Scientist: The target's only tryptophan sits on a strand, in a site it shares with a tyrosine, a leucine and several charged residues. The protein is a PRC-barrel domain containing protein from Streptomyces, and the binder is an antibody Fv, numbered sequentially along each chain.

The target sequence is: MSDSSRGQAPHGTAPPDAAEAKVDDLGVGALVVDESRQRLGRIMGCYLSRVHLRPPQGGTEWQVSPEYVRPARPEEIVSVPSQTRGRTS

The starting design is: VH: EVKLEESGGGLVQPGGSMKLSCATSGFTFDDYVIDWVRQSPEKGLEWVAEIDTKDNRGATYYAESVKGRFTISRDDSKRRVYLQMNTLRAEDTGIYYCTGDYDYPYYFAYWGQGTLVTVSA VL: DVVMTQTPLSLPVSLGNQASISCRSSQSLSRFSFLAQRHWYLQKPGQSPKLLIYKVSNRFSGVPDRFSGSGSGTDFTLKISRVEAEDLGVYFCSQVSSSSLTFGSGTKLEIK

This is the structural model for those sequences.
């Protein structure tokens, strides 16, 4: 029997905070813009209600409040080479 | 050599205020996130507050137990971080450490010696 | 909030023997957080905590190779292959999730 529950989120799940909601919506690995810095980044996850981003080419991660995170537009993506590795310094 | 040195602790009555200071040296201050972590026999180690780098606009974050009562701040010219504690309660008693880290501020690489805060009537 | 449960709370050990300390989180962090945010600290008597292991298994600068960390999901472990007198003190685990940063209650390592 597949999912028989209807129209209700699983009880016992707290509503996600804004950072969790952002990462759930856009996905880890998504290319986004940090509007507070006007900086393109790749979503790595969220910690302590902050979205963690990495430069698309690799490099040191930074953190940003979720309200400043939006999907990158196609023209903003054009200059990004394929990025396949996580990077930490 | 990375050094952090806390000061300003002491005895204070419930409802009182106290300001802690963390002097930092031996690292590029602008690149480090600074946290306060406290320790008590009753609750063990507890994260208290964080102040982000200048590039992240010095954003501040607080544990729920101290929101509205504590304020973390930084003075980049003096390479100091402060913790203003207001409306102190007995459960705020403990040793307060400032901590720093370069990469991710969540694995507290460097700790000061701590300063004791005692909140008692 | 995520509760970190350490076992044992007290660990008497003979010098030269292996010690193993476990830490379990009350909930998984994998959906929104990488497992790399699991760390170990040692607090020797009269000193502040010092970082030993970060991101599950990485030894911090100056930490001897007799210390190793491992784990996945909700469970992670610190092992000391041959305990020396300088290893005595209280060990704390920590975690950072999307919503909380918490420490375990500590494990006191002491000579049998």
């Amino acid at each position: 029997m597949s999912d028989s529950s209807r129209g209700q989120a699983p009880h016992g799940t707290a509503p996600p905070d804004a950072a969790e909601a952002k990462v759930d919506d856009l996905g880890v690995g998504a290319l986004v813009v940090d509007e507070s810095r006007q900086r393109l980044g790749r979503i790595m996850g969220c910690y302590l209600s902050r979205v963690h981003l990495r430069p698309p080419q690799g490099g040191t991660e930074w953190q940003v409040s979720p309200e400043y995170v939006r999907p990158a537009r196609p023209e903003e993506i054009v200059s990004v080479p394929s990025q396949t590795r996580g990077r930490t310094s | 050599e990375v050094k952090l040195e806390e000061s300003g602790g002491g005895l204070v009555q419930p409802g009182g205020s106290m300001k802690l200071s963390c002097a930092t040296s031996g690292f590029t201050f602008d690149d480090y996130v600074i946290d306060w972590v406290r320790q008590s026999p009753e609750k063990g180690l507890e994260w208290v507050a964080e102040i982000d780098t200048k590039d992240n606009r010095g954003a501040t974050y607080y544990a729920e137990s101290v929101k509205g009562r504590f304020t973390i701040s930084r003075d980049d010219s003096k390479r100091r971080v402060y913790l203003q504690m207001n409306t102190l309660r007995a459960e705020d008693t403990g040793i307060y450490y400032c901590t720093g880290d370069y990469d991710y501020p969540y694995y507290f690489a460097y700790w000061g010696q701590g300063t004791l805060v005692t909140v008692s009537a | 909030d995520v509760v970190m449960t350490q076992t044992p709370l007290s660990l008497p050990v003979s010098l030269g023997n292996q010690a193993s300390i476990s830490c379990r989180s009350s909930q998984s962090l994998s959906r929104f957080s990488f497992l790399a945010q699991r760390h170990w600290y040692l607090q020797k008597p009269g000193q502040s905590p010092k970082l030993l292991i970060y991101k599950v298994s990485n030894r911090f600068s100056g930490v001897p190779d007799r210390f190793s960390g491992s784990g996945s999901g909700t469970d992670f472990t610190l092992k000391i292959s041959r305990v020396e007198a300088e290893d005595l003190g209280v060990y704390f685990c920590s975690q950072v999730s999307s919503s909380s940063l918490t420490f375990g209650s500590g494990t006191k390592l002491e000579i049998k």

Colleague: Every structure and binding outcome here comes from prediction, with nothing measured.

Scientist: What does light F34Y, in CDR-L1, do?

Colleague: Predicted affinity is about the same, so the start remains the baseline. The starting design has no reliable placement on the target. In the mutant, light Tyr34 rests against target Met44, but that brings no evident gain.

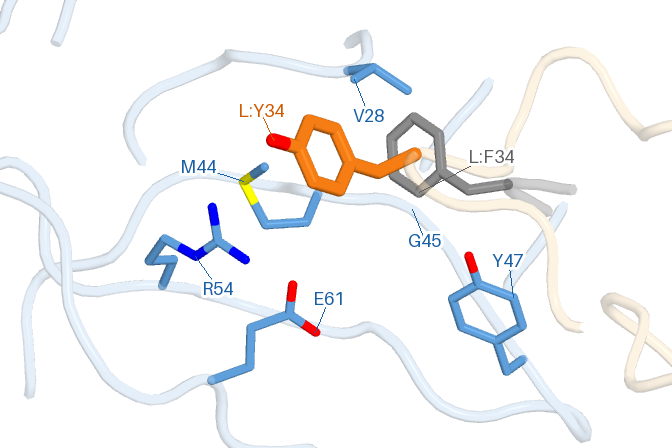
Light F34Y near target Met44 and Tyr47, with the old side chain gray, the new one orange and target residues blue. Throughout, dashed lines are the polar contacts of just the one model drawn; the description keeps to bonds found in a majority of the models.

Scientist: And light S98T, in CDR-L3?

Colleague: The predicted effect is neutral, and the baseline stays. Threonine keeps the hydroxyl and adds a methyl group, but neither version docks convincingly, so there are no contacts to compare.

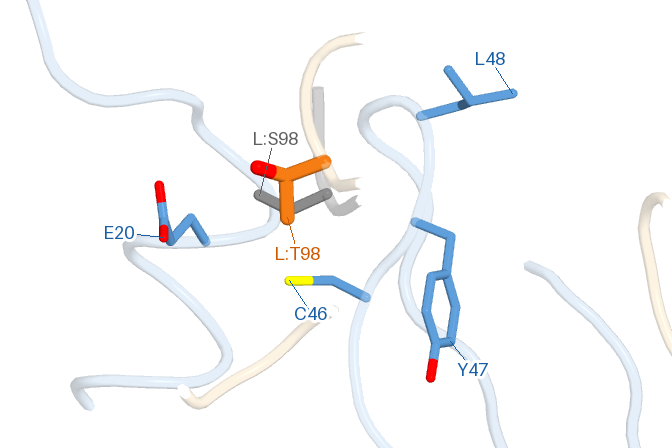
Light S98T with target Glu20, Cys46, Tyr47 and Leu48.

Scientist: What about heavy P105D in CDR-H3 together with light S99T in CDR-L3?

Colleague: The pair is predicted to improve binding and becomes the baseline. The antibody now has a defined placement, with light Thr99 against target Asp17 and Glu20. Heavy Asp105 makes no consistent target contact, though replacing proline could free its loop to take another shape. Either change, or both, may be responsible.

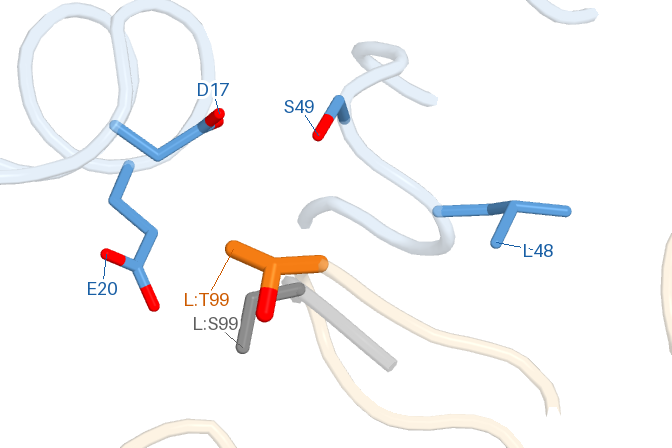
Light S99T with target Asp17, Glu20, Leu48 and Ser49.

Scientist: On that baseline, how does heavy N56M in CDR-H2 fare with light S98Y?

Colleague: Predicted affinity is far lower, and both are dropped. In the baseline, heavy Asn56 hydrogen-bonds to target Arg37. Light Ser98 hydrogen-bonds to target Glu20, touches Cys46, and pairs its backbone with those of Leu48 and Ser49. The mutant has no dependable placement. Methionine lacks asparagine's polar amide, and tyrosine may be too large for the serine's space, but their effects cannot be separated.

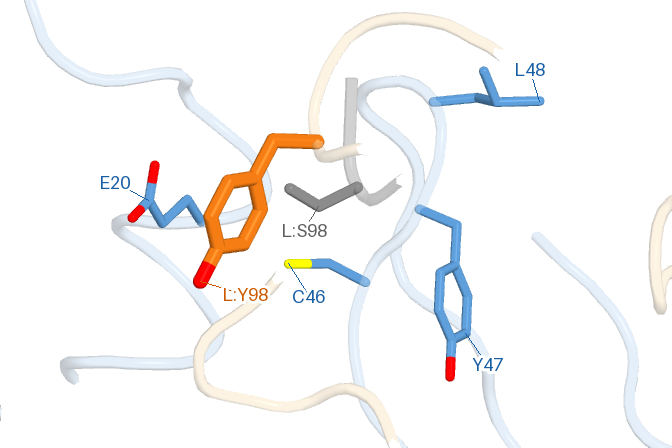
Light S98Y with target Glu20, Cys46, Tyr47 and Leu48.

Scientist: What happens with heavy D52N in CDR-H2 and light V96H in CDR-L3?

Colleague: The modelled interface deteriorates sharply, so the baseline holds. Heavy Asp52 hydrogen-bonds to target Gln63, and light Val96 lies against target Tyr47; after the changes, the docking is uncertain. Asparagine could still hydrogen-bond, so the cost may lie in the lost charge, or in putting a larger, polar ring where valine fits.

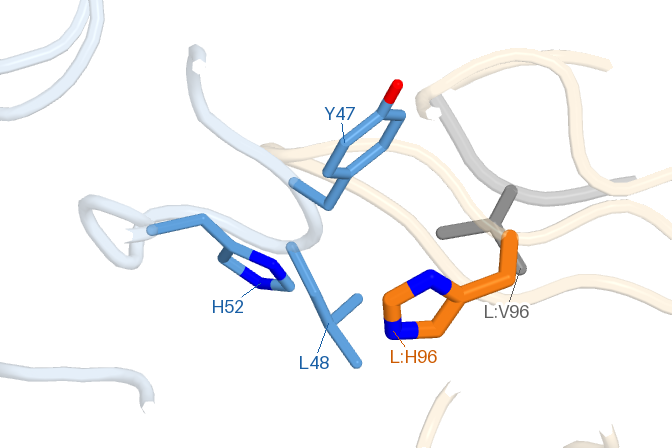
Light V96H, laid onto the baseline's pose, with target Tyr47, Leu48 and His52.

Scientist: And heavy E50Q in CDR-H2 with heavy Y104N in CDR-H3?

Colleague: The predicted effect is negative, and neither is kept. Heavy Gln50 retains the hydrogen bond to target Gln63 but loses glutamate's salt bridge to target Arg50. Heavy Tyr104 lies against target Trp62 and Gln63, whereas the asparagine hydrogen-bonds with target His52 and the backbone of Glu61.

The antibody also shifts. Heavy Asp103 gains a salt bridge to target Arg54, but heavy Asp52 and Tyr106 lose their hydrogen bonds to target Gln63 and His52, respectively, and heavy Asp105 approaches the like charge of target Glu61. The new contacts apparently do not repay the losses.

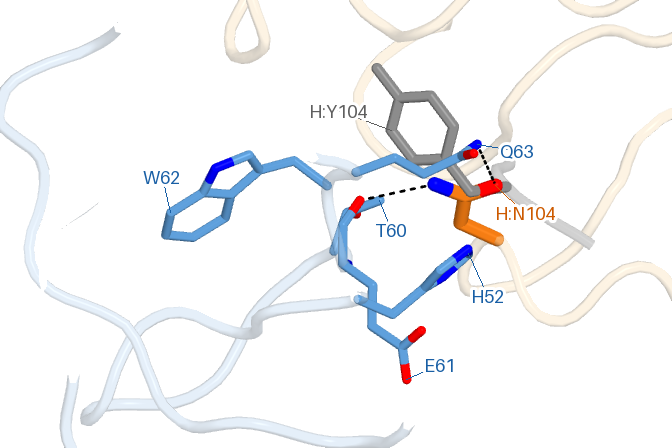
Heavy Y104N with target His52, Glu61, Trp62 and Gln63.

Scientist: What of light R31T in CDR-L1 with light T99R?

Colleague: They are predicted to impair binding severely, and the baseline stays. Light Arg31 forms a salt bridge with Asp24 on the target's helix, which threonine cannot replace. An arginine at light 99 might seem suited to target Asp17 and Glu20, yet the mutant finds no clear placement. Nearby opposite charges do not guarantee that a long side chain fits.

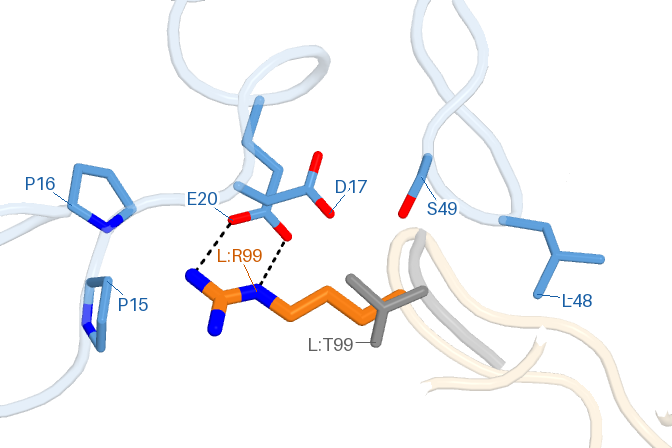
Light T99R with target Pro15, Pro16, Asp17 and Glu20.

Scientist: How about light F34R with light L101K, in CDR-L3?

Colleague: Predicted affinity is much lower, so both are discarded. In the baseline, light Phe34 only grazes target Tyr47, while light Leu101 meets target Leu48. The mutant's docking is unreliable. Both changes put a charge in place of a hydrophobic group, which is probably costly beside the target leucine.

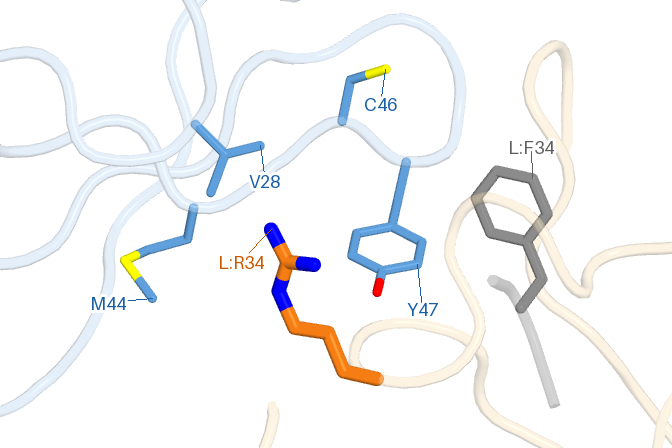
Light F34R, laid onto the baseline's pose, with target Val28, Met44, Cys46 and Tyr47.

Scientist: And light L101V alone?

Colleague: The predicted effect is strongly negative, and leucine stays. With valine the antibody no longer settles on the target. Valine is hydrophobic too, but shorter and branched nearer the backbone, so the contact with target Leu48 seems to need leucine's reach and shape.

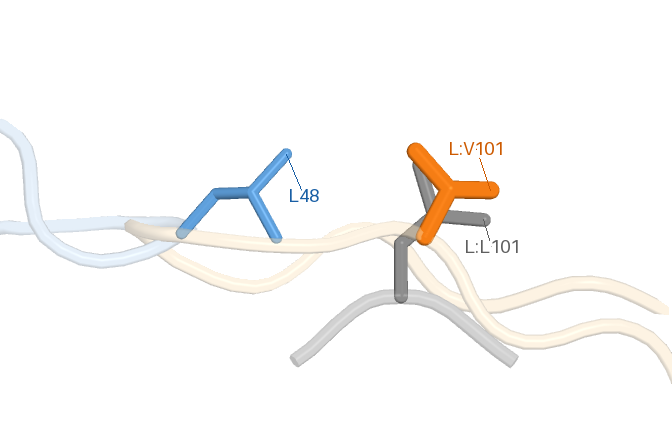
Light L101V, laid onto the baseline's pose, with target Leu48.

Scientist: What does light S98I do alone?

Colleague: It is predicted to impair binding and is not kept. Isoleucine has no hydroxyl to offer target Glu20, and its bulk may disturb the backbone pairing with target Leu48 and Ser49. That is an inference from the baseline, since the mutant's placement is uncertain.

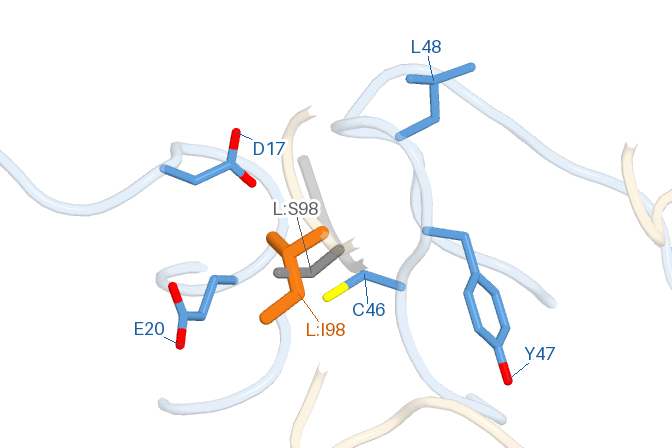
Light S98I with target Glu20, Cys46, Tyr47 and Leu48.

Scientist: And heavy N56Y?

Colleague: The modelled interface improves, making this the baseline. Heavy Tyr56 still lies against target Arg37, though without asparagine's hydrogen bond, and heavy Arg57 loses its hydrogen bond to the backbone of target Ser36. An aromatic ring can sit favorably against arginine, but the contacts alone do not explain the gain.

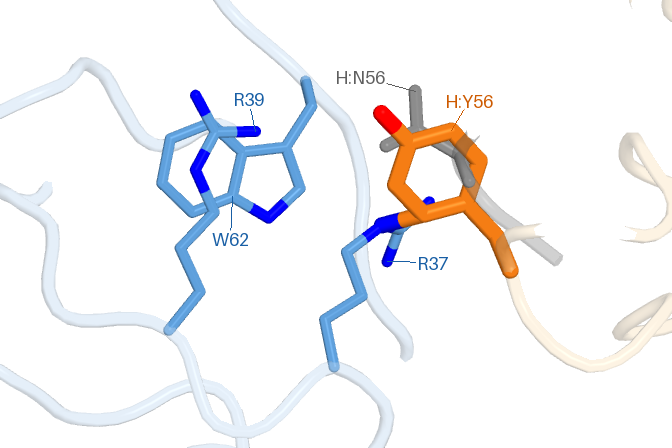
Heavy N56Y with target Arg37, Arg39 and Trp62.

Scientist: What follows from light F34L with light T99N?

Colleague: Predicted affinity is lower, and the baseline is unchanged. In this baseline, light Phe34 touches target Val28 and makes a backbone hydrogen bond to target Tyr47; leucine merely brushes that tyrosine. Light Asn99 keeps threonine's contact with target Asp17 but loses Glu20. Either loss could matter.

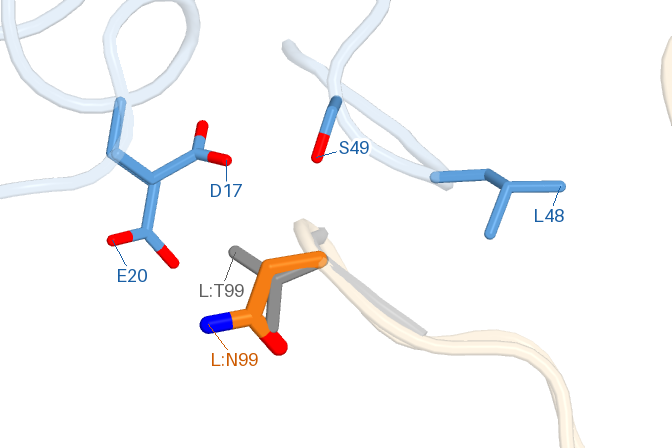
Light T99N with target Asp17, Glu20, Leu48 and Ser49.

Scientist: And if light T99N comes with light S97T, also in CDR-L3?

Colleague: The modelled interface deteriorates greatly, so the pair is dropped. Yet light Thr97 keeps serine's backbone hydrogen bond with target Leu48, and light Asn99 touches both target Asp17 and Glu20. Heavy Arg57 loses its contact with target Ser36, which hardly accounts for so large a fall.

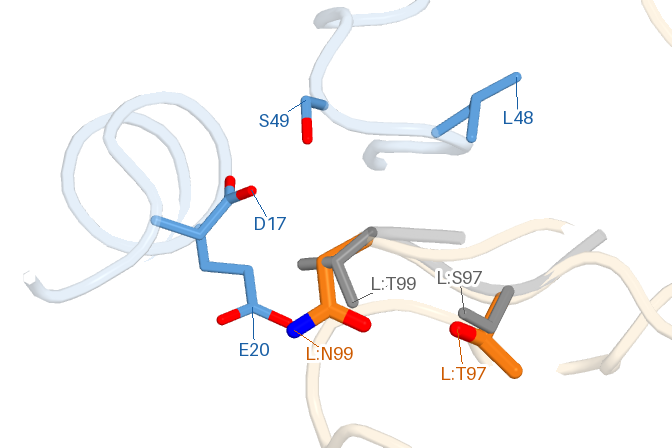
Light T99N and S97T with target Asp17, Glu20, Leu48 and Ser49.

Scientist: What about light S97T with heavy Y56G?

Colleague: Predicted affinity is far higher, and this becomes the baseline. Light Thr97 again keeps the backbone bond with target Leu48. Heavy Gly56 scarcely reaches target Arg37, but its neighbor, heavy Asp55, gains salt bridges to target Arg37 and Arg39 and a backbone hydrogen bond to Arg37. Meanwhile heavy Asp52 loses a salt bridge to target Arg37, heavy Arg57 its packing against target Ser36, and light Phe34 its contact with target Val28.

Glycine may let the loop turn its aspartate toward the arginines, a different route from tyrosine's direct contact. Neither change appears alone, however, so the credit belongs to the pair.

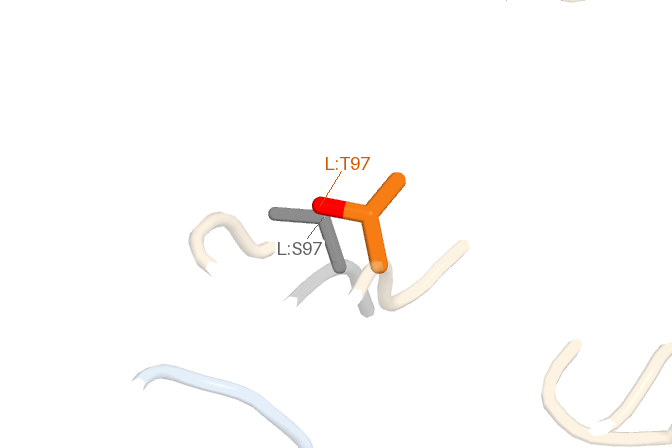
Light S97T, with no target residue close enough to be drawn.

Scientist: How does heavy Y104V fare with light R38L, in CDR-L1?

Colleague: The predicted effect is strongly negative, and neither is retained. Heavy Val104 still touches target Trp62 and Gln63 and adds His52 and Glu61, while light 38 has no stable target contact in either form. Other contacts appear too, but heavy Asp55 loses its salt bridges, heavy Arg57 leaves target Arg37, and heavy Asp105 nears target Glu61. Poorer charge pairing may outweigh the added contacts, and an indirect effect of light Leu38 is possible.

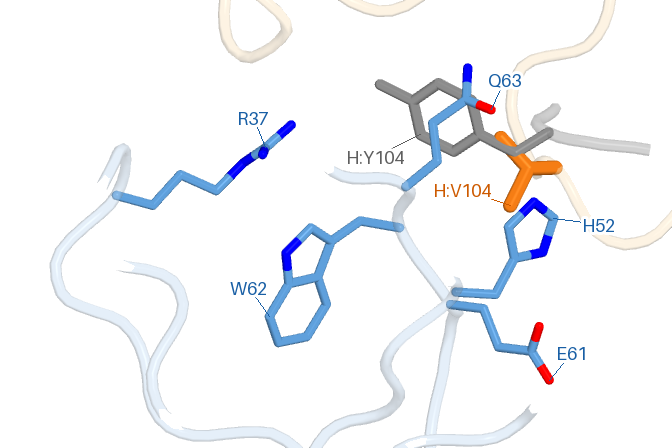
Heavy Y104V with target Arg37, His52, Glu61, Trp62 and Gln63.

Scientist: Which design is best overall?

Colleague: The one carrying heavy N56G and P105D with light S97T and S99T. Its predicted affinity is far higher than the start's, and its interface is modelled with confidence.

Its sequence is: VH: EVKLEESGGGLVQPGGSMKLSCATSGFTFDDYVIDWVRQSPEKGLEWVAEIDTKDGRGATYYAESVKGRFTISRDDSKRRVYLQMNTLRAEDTGIYYCTGDYDYDYYFAYWGQGTLVTVSA VL: DVVMTQTPLSLPVSLGNQASISCRSSQSLSRFSFLAQRHWYLQKPGQSPKLLIYKVSNRFSGVPDRFSGSGSGTDFTLKISRVEAEDLGVYFCSQVTSTSLTFGSGTKLEIK

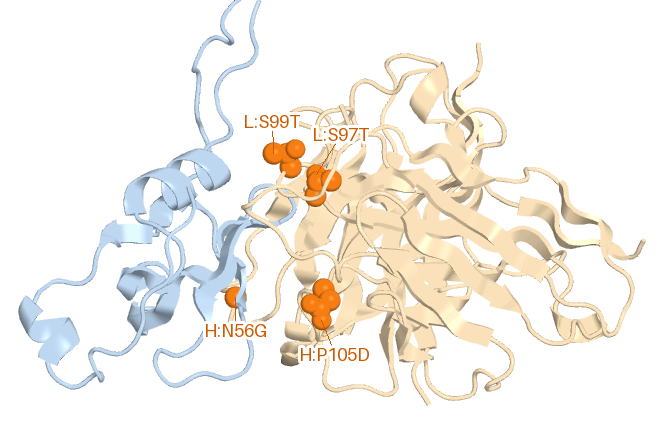
The whole final complex, with the target pale blue, the binder pale orange and the side chains that differ from the start as orange spheres.

Scientist: So what does this target want from a binder?

Colleague: The predictions favor a CDR-L3 that pairs backbone to backbone with target Leu48 and Ser49, through light Thr97 and Ser98. Small hydroxyl side chains suit this stretch, with light Ser98 bonding to target Glu20 and light Thr99 resting on Asp17 and Glu20. Target Leu48 is best met by hydrophobic partners: light Leu101, heavy Trp47 and heavy Tyr106. That tyrosine also hydrogen-bonds to target His52 and Gln63 and joins CDR-L1 around target Tyr47, while heavy Tyr104 covers target Trp62.

Around this center, they favor complementary charges: heavy Glu50 with target Arg50, light Arg31 with target Asp24, and heavy Asp55, beside a glycine, with target Arg37 and Arg39.

Single changes argue against valine at light 101 and isoleucine at light 98. Paired changes, less decisively, argue against removing salt bridges, putting asparagine or arginine at light 99, and shrinking heavy Tyr104, which in both mutants accompanies heavy Asp105 approaching target Glu61.